Swapping side chains on a minibinder for a thioesterase

The starting design was a 65-residue minibinder that lay with one helix and one strand against its target, a thioesterase family protein from Plasticicumulans sp.

Target sequence: MPAPLPPYRCTVEADWTDYNGHLNVAFYVLVFDRATDAALACCGLDGALRESAGSTVFAAECHVSYQRELPGGAPLAVDTQILGLDDKRVHLFHTLGHAEAGWPAASAEFLLLHVDLGSRRVAPWPPAVHARLAAVRSVHERLPVPAQAGRSVQLRRREPQP

Starting binder sequence: MDFEEFIKIFAIAIKEFKEIIKSGSNKKKSKSVFFEYETEDGDIVKIELKYEKNKLSVHIKVFIN

Predicted starting complex, target first:
């Protein structure tokens, strides 16, 4: 698997815009969700394996920072960096930008939990997926950490919540 | 929580937040508002919407039932 992960690319669809012709706040999250799926697929957790192994991921926590409006028709690119990984969780950082102009429009951090669909419980990654996530992480850990990263989302020891 | 349910919950929170910001438009400081929702599956979704220096950020935590 080449590292870093390839960017996820799309175009702001007309249905995603508000009446001012700009990408609606909620649809930034759709773009990040699709970028998340693309990154995981590159690491072996694609639709076929999810179905055959009964594996999915659950977004337990995310933080989105909105920086700039995006007009309808804008070409988008999302770069994804693995900031952390353990046997059941992965911490992703996404940077969404205008693909032609190059400026950043938003960023997002996701804490994702691997979930076994049969038991509906958090479970260790399938071994092949874990190995590929680790390989990508080993390259990504040498990259500069985005300045916005870790403000609210981290791989922390879990405690019971009130 | 599936993406369709998330969009509904998020849309409600954003609408309420915009109303809160509009009512306090003369204030110069950042503003944070907290929302809590229970999903159809019984999970608790806590949302913090923060507006600072004309920039929005959103922090979402989901507590699995």
């Amino acid at each position: 698997m080449p590292a870093p992960l390839p960017p996820y690319r799309c175009t702001v669809e007309a249905d995603w815009t508000d009446y001012n012709g700009h990408l609606n706040v909620a649809f930034y999250v759709l773009v990040f969700d699709r970028a998340t799926d693309a990154a995981l697929a590159c690491c072996g957790l694609d639709g076929a394996l999810r179905e055959s192994a009964g594996s999915t991921v659950f977004a337990a926590e995310c933080h989105v920072s909105y920086q700039r409006e995006l007009p309808g028709g804008a070409p988008l690119a999302v770069d994804t960096q693995i900031l952390g990984l353990d046997d059941k969780r992965v911490h992703l950082f996404h940077t969404l930008g205008h693909a032609e102009a190059g400026w950043p429009a938003a960023s997002a951090e996701f804490l994702l939990l691997h979930v076994d669909l049969g038991s509906r419980r958090v479970a260790p990654w399938p071994p092949a997926v874990h190995a590929r996530l680790a390989a990508v992480r080993s390259v990504h850990e040498r990259l500069p950490v985005p300045a916005q990263a870790g403000r609210s989302v981290q791989l922390r020891r879990r405690e019971p919540q009130p | 929580m599936d993406f369709e349910e998330f969009i509904k919950i998020f849309a409600i929170a954003i609408k309420e937040f915009k109303e809160i910001i509009k009512s306090g438009s003369n204030k110069k400081k950042s503003k944070s508002v907290f929302f809590e929702y229970e999903t159809e599956d019984g999970d608790i979704v806590k949302i913090e919407l923060k507006y600072e220096k004309n920039k929005l950020s959103v922090h979402i935590k989901v507590f699995i039932n």

All structures and binding outcomes described here were computed, not measured.

The binder's third strand ran alongside a target strand, with backbone hydrogen bonds joining binder L56, V58, I60 and V62 to target Y66, V64, C62 and A60, respectively. Its first helix laid F3, F6, I7, F10 and I14 on a nonpolar helical patch formed by target V25, A26, V29 and L30. Each step below altered the running best, and its swaps were carried forward only if the design ranked higher.

Step 1 was S57T, in the third strand, and the design ranked lower. Serine had only grazed target H63, V64 and S65, whereas threonine rested against H63 and S65. The closer contact did not explain the loss.

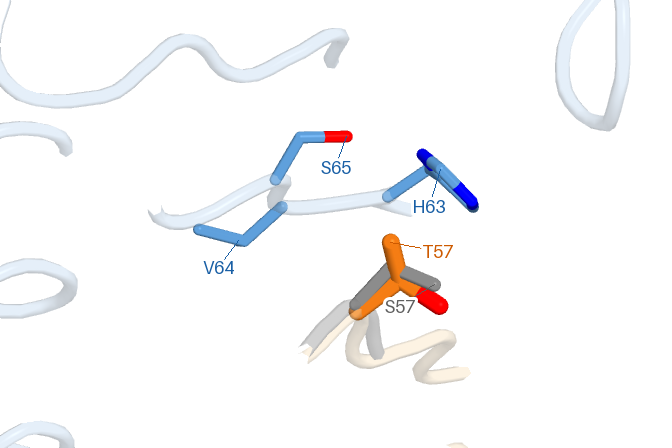
S57T beside target H63, V64 and S65, with the old side chain gray, the new one orange and target residues blue. These views use one predicted model apiece and draw its polar contacts as dashes; a bond that most other predictions lack is treated as absent in the text.

Step 2 paired F6A in the first helix with F63L in the third strand, and computed binding went down. Alanine lost the ring's contact with target V29, although binder V58 gained one with target Y66. Binder position 63 had no lasting contact either way, so the missing ring at 6 was the likelier cause.

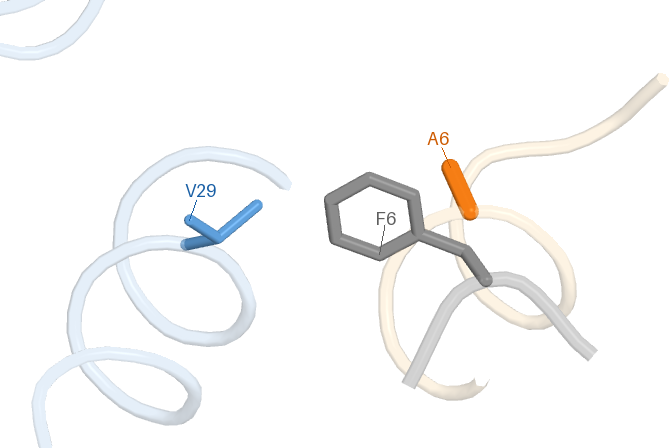
F6A beside target V29.

With I60M and K61T, both in the third strand, step 3 ranked lower. Methionine kept isoleucine's backbone hydrogen bond and packing with target C62. Lysine had lain along target E61, which threonine hardly reached. Removing a long, positive side chain from beside an acid may have been the cost, though neither swap was tested alone.

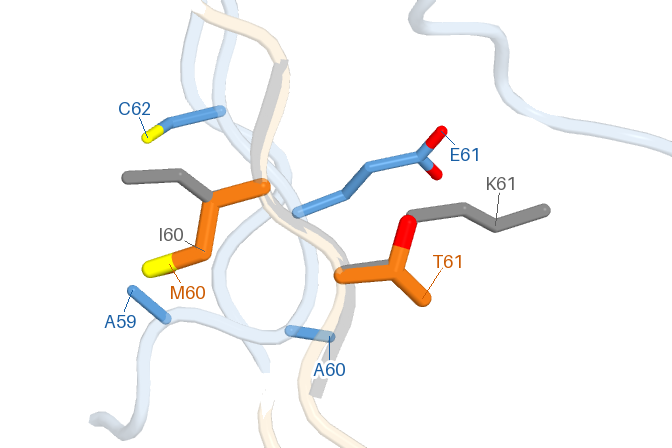
I60M and K61T with target A59, A60, E61 and C62.

Step 4 made two loop swaps, K27P and I64M, and computed binding went up, giving a new running best. Isoleucine 64 had touched target F58, and the longer methionine reached V115 as well, while binder V62 stopped packing against target A60. Position 27 made no stable contact before or after. The wider nonpolar contact may have helped, but so might a loop stiffened by proline.

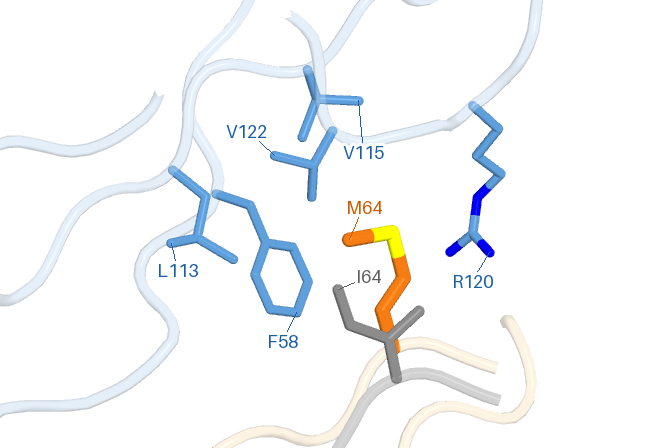
I64M among target F58, L113, V115, R120 and V122.

F3I, in the first helix, ranked higher at step 5 and was kept. In the running best, phenylalanine had leaned on target F27 and L30; isoleucine sat against L30 and D33. Binder I7 also picked up target L30, and binder F10 regained target V29. A more compact nonpolar side chain seemingly let the helix settle better.

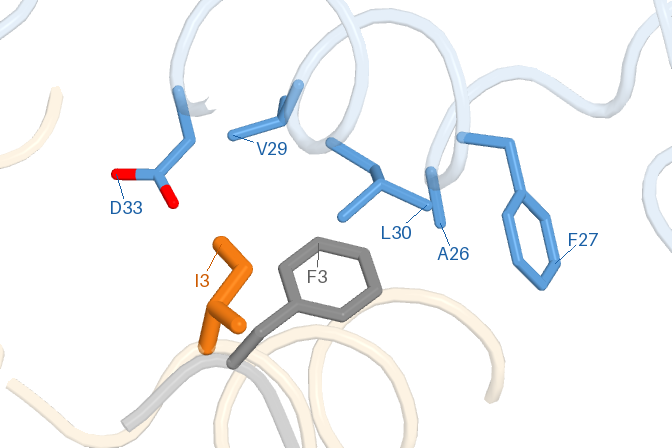
F3I with target F27, L30 and D33.

At step 6, V58F in the third strand sent computed binding far down. Valine had touched target Y66. Phenylalanine kept the backbone bond and met target V29, V64 and Y66, but binder F10 lost its hold on V29. The ring probably crowded the space between the binder's strand and helix, so one residue's gain came at a neighbor's expense.

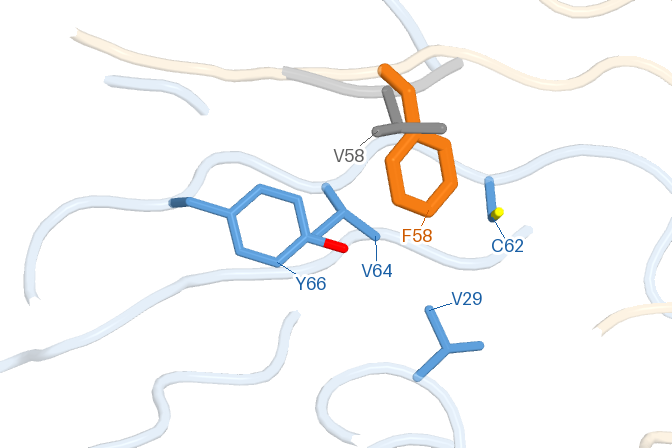
V58F among target V29, C62, V64 and Y66.

Step 7 tried S57T on the updated running best, and the ranking stayed about level. Threonine again turned a glancing approach into packing against target H63 and S65, with no predicted benefit, so serine remained.

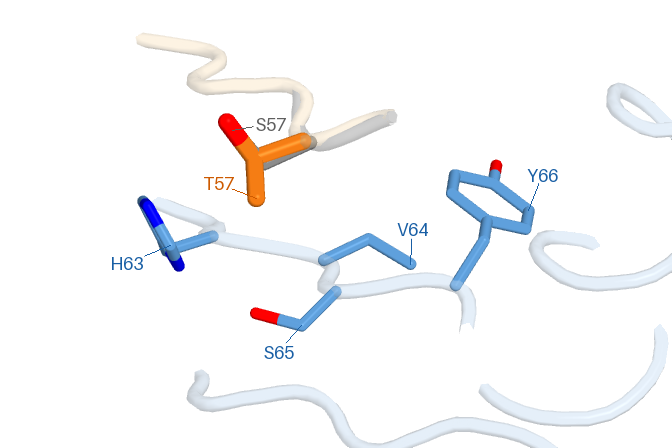
S57T alongside target H63, V64, S65 and Y66.

Step 8 put I3T and A11E into the first helix and ranked lower. Threonine hydrogen-bonded to target D33 but gave up isoleucine's contact with L30. Glutamate pressed against target A26, which alanine had only brushed, and binder F10 lost target V25. The polar additions apparently did not repay the lost nonpolar packing.

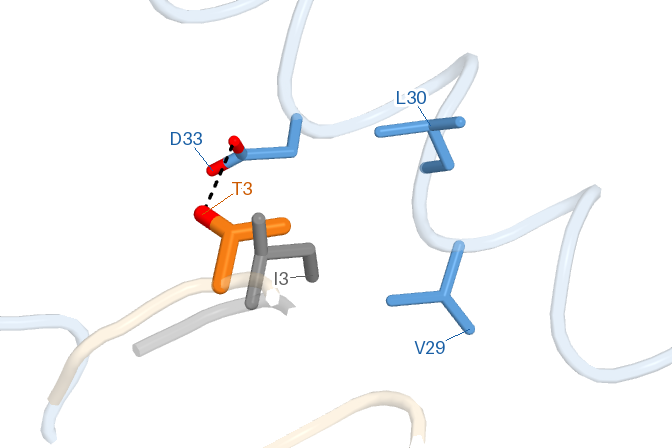
I3T near target V29, L30 and D33.

Step 9 combined F6M in the helix with H59Q in the third strand, and computed binding went down sharply. Methionine still touched target V29. Glutamine stayed against target H63 and S152 and hydrogen-bonded to S152, but lost histidine's hydrogen bond and packing with E61. Binder I7, F10 and V58 also lost target F27, V25 and Y66, respectively. The disturbance was widespread and could not be assigned to either swap.

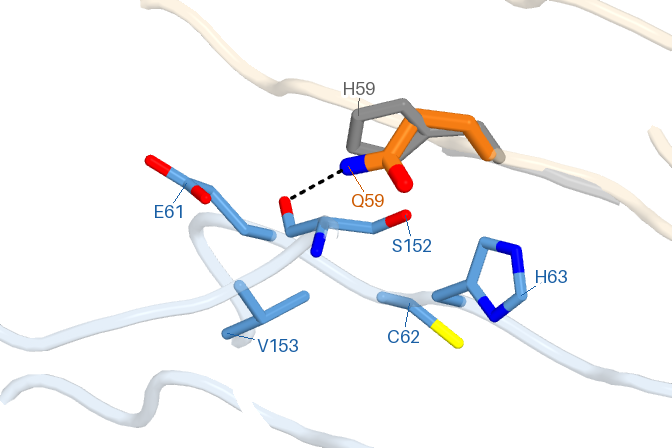
H59Q with target E61, H63 and S152.

Step 10, V58P with F63Y in the third strand, ranked far lower. Valine had made a backbone bond to target V64, and binder F63 had skimmed target F58, but the new design could not be placed reliably on the target. Proline lacks a backbone NH and fits poorly in strands, so disrupted pairing was a plausible cause.

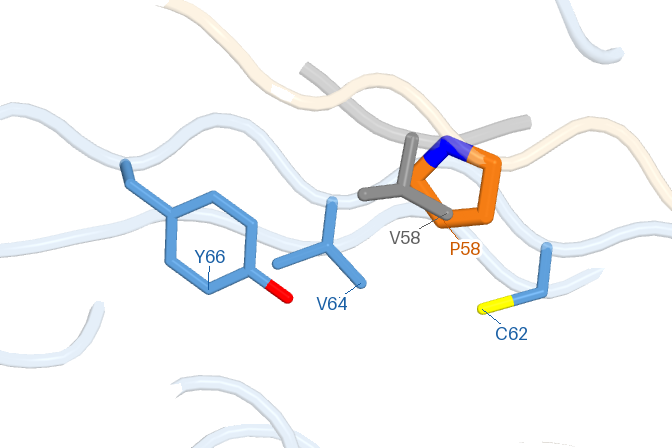
V58P with target C62, V64 and Y66.

Step 11 brought I3V to the helix and I60Y to the third strand, leaving computed binding about unchanged. Valine preserved the contacts with target L30 and D33, and tyrosine those with C62, although binder H59 no longer rested on target S152. Both positions appeared to allow some variation in size, but the pair was not kept.

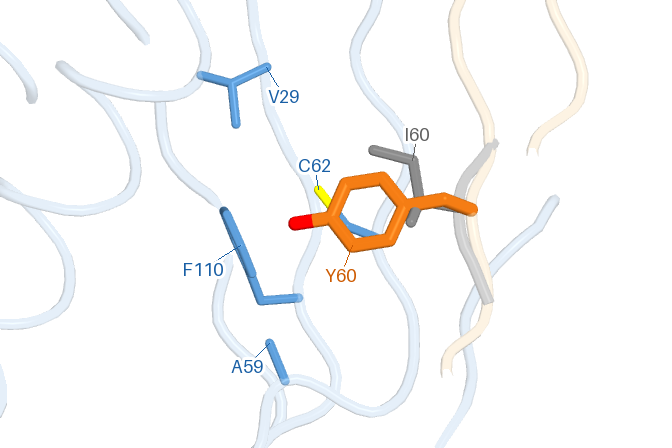
I60Y near target V29, A59, C62 and F110.

I3T came alone at step 12, and the design ranked lower. Threonine replaced packing against target L30 and D33 with a hydrogen bond to D33, and binder M64 lost target V115. Threonine is shaped like the valine tolerated in step 11, with a hydroxyl in place of a methyl, which suggested that polarity was the problem at this end of the helix.

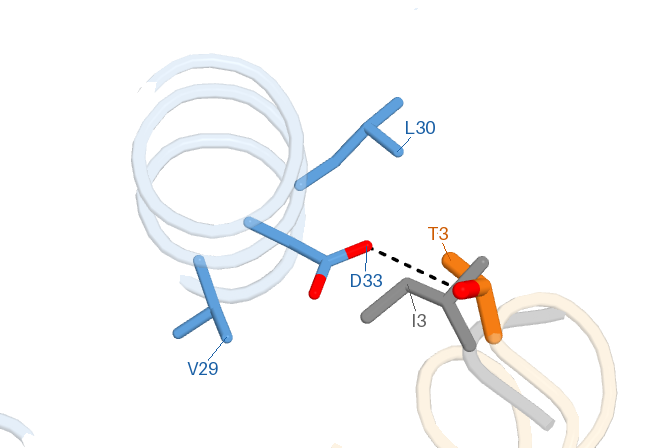
I3T beside target V29, L30 and D33.

Step 13 was F10Y in the first helix, and it ranked about the same. The ring still covered target V25, A26 and V29, and its new hydroxyl bonded to target Y66. Meanwhile binder I3, L56 and V58 lost packing with target L30, V25 and Y66, respectively, perhaps cancelling any gain. Phenylalanine stayed.

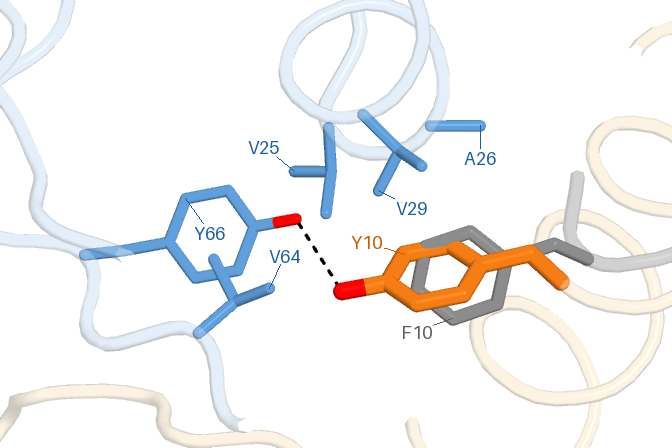
F10Y among target V25, A26, V29 and Y66.

Step 14 joined I14Y in the helix to V58A in the third strand; computed binding went up, and both entered the running best. Tyrosine kept isoleucine's contact with target V25. Alanine kept the backbone bond to target V64 but no longer reached Y66, while binder F10 lost target V29 and binder M64 lost target V115. These contacts did not explain the gain. A small residue at 58 may have eased the fit, consistent with step 6, but the tyrosine could equally have been responsible.

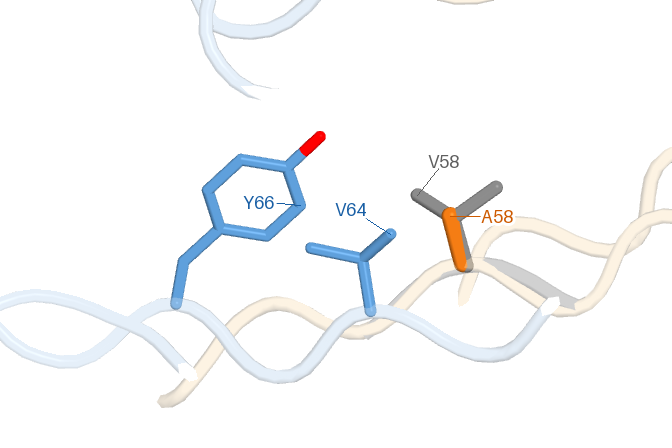
V58A beside target V64 and Y66.

At step 15, I7V in the first helix made little difference to the ranking and was set aside. The shorter valine held on to target F27 and let go of L30, suggesting that the latter contact was dispensable here.

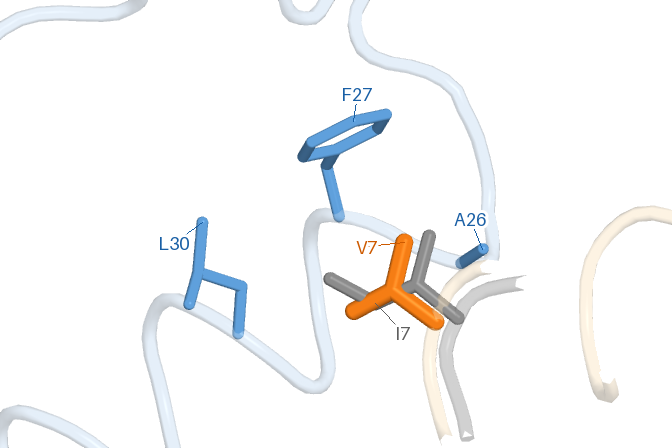
I7V with target A26, F27 and L30.

Step 16 made S57T and V62I in the third strand, and computed binding held roughly steady. Threonine once more settled against target H63 and S65. Isoleucine, like valine, touched target F58 and bonded to the backbone of A60, and binder M64 recovered target V115. The added packing brought no clear advantage, and neither swap was retained.

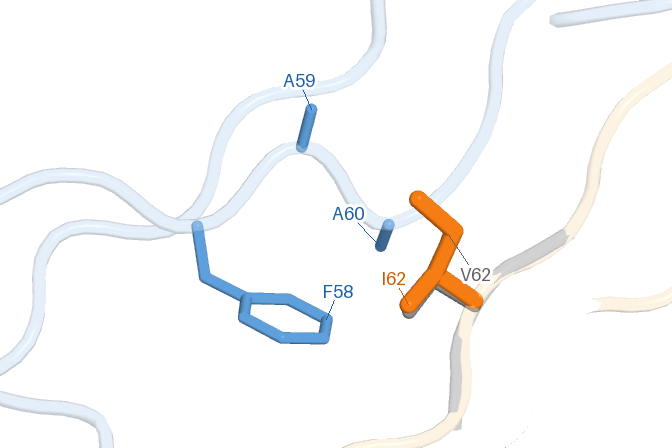
V62I alongside target F58, A59 and A60.

A11K in the first helix and K46F in the second strand left step 17 about even with the running best, which stood. Alanine had scarcely met target A26, whereas the long lysine lay against F27, apparently to little effect. Neither residue at binder position 46 engaged the target consistently.

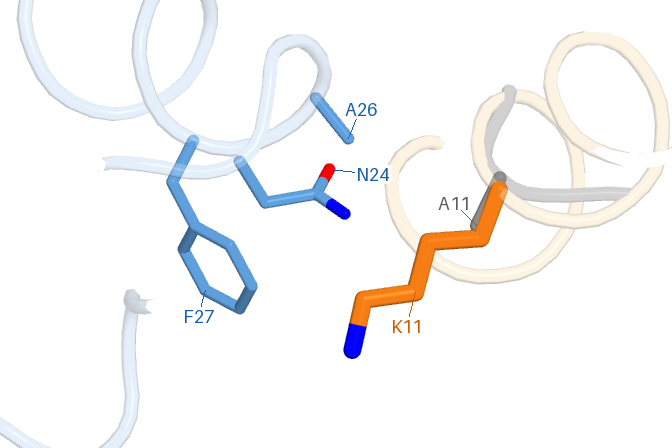
A11K near target N24, A26 and F27.

Step 18, with L56A and A58S in the third strand, ranked much lower. Both backbone bonds survived, but alanine lost leucine's packing against target V25 and Y66, and binder K55 lost its hydrogen bond to the backbone of target Q67. Serine touched and hydrogen-bonded to Y66. Stripping nonpolar bulk from this site, adding a hydroxyl to it, or both could have caused the drop.

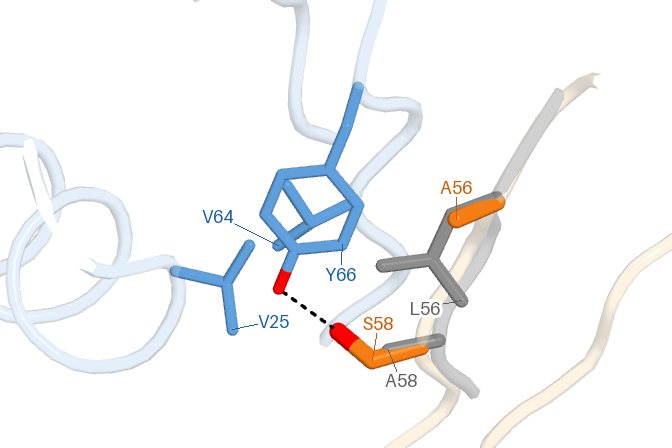
L56A and A58S with target V25, V64 and Y66.

Step 19 paired D43Q in the second strand with I60V in the third, and computed binding barely moved. Glutamine gave up aspartate's salt bridge to target R120 and only brushed F58, while valine kept the backbone bond and packing with target C62. The salt bridge seemed to matter little, unless valine offset its loss. Neither swap was kept.

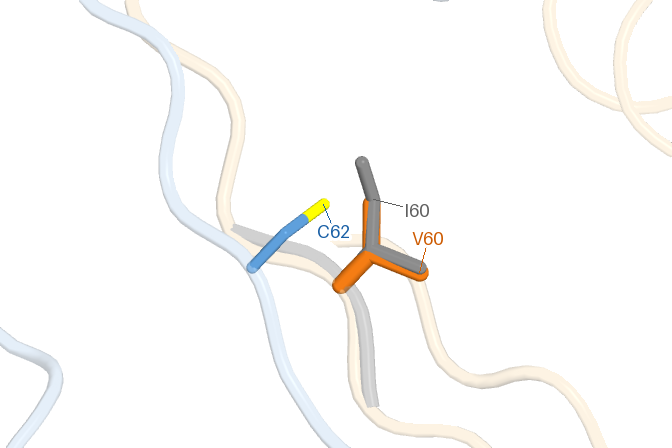
I60V beside target C62.

The best design overall was therefore the one from step 14, carrying F3I, I14Y, K27P, V58A and I64M. It ranked far higher than the start, and its interface was predicted with confidence.

Final binder sequence: MDIEEFIKIFAIAYKEFKEIIKSGSNPKKSKSVFFEYETEDGDIVKIELKYEKNKLSAHIKVFMN

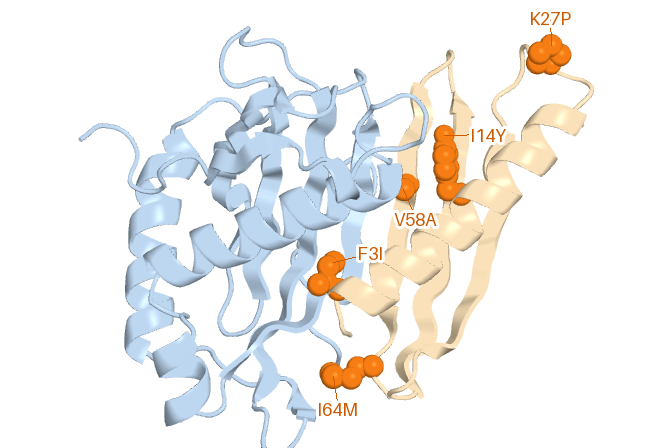
The final complex, with the target pale blue, the binder pale orange and side chains that differ from the start as orange spheres.

Against this target, the predictions favored a binder strand paired through positions 56, 58, 60 and 62, with suitable side chains on that backbone. The best arrangement had leucine at 56 against target V25 and Y66, a small nonpolar residue at 58, and binder H59 and K61 beside target E61. Position 60 accepted valine or tyrosine over target C62, while binder V62 and M64 covered target F58. On the helix, the predictions favored a compact nonpolar residue at 3 against target L30, aliphatic packing at 7, and aromatic rings at 6, 10 and 14 over target V29, A26 and V25.

The clearest things to avoid were polar threonine at binder position 3 and a bulky ring at 58. Paired swaps also argued, less directly, against proline or serine at 58, shortening L56 or K61, and replacing F6 or H59. Overall, the predictions favored intact strand pairing and well-fitted nonpolar side chains over extra hydrogen bonds.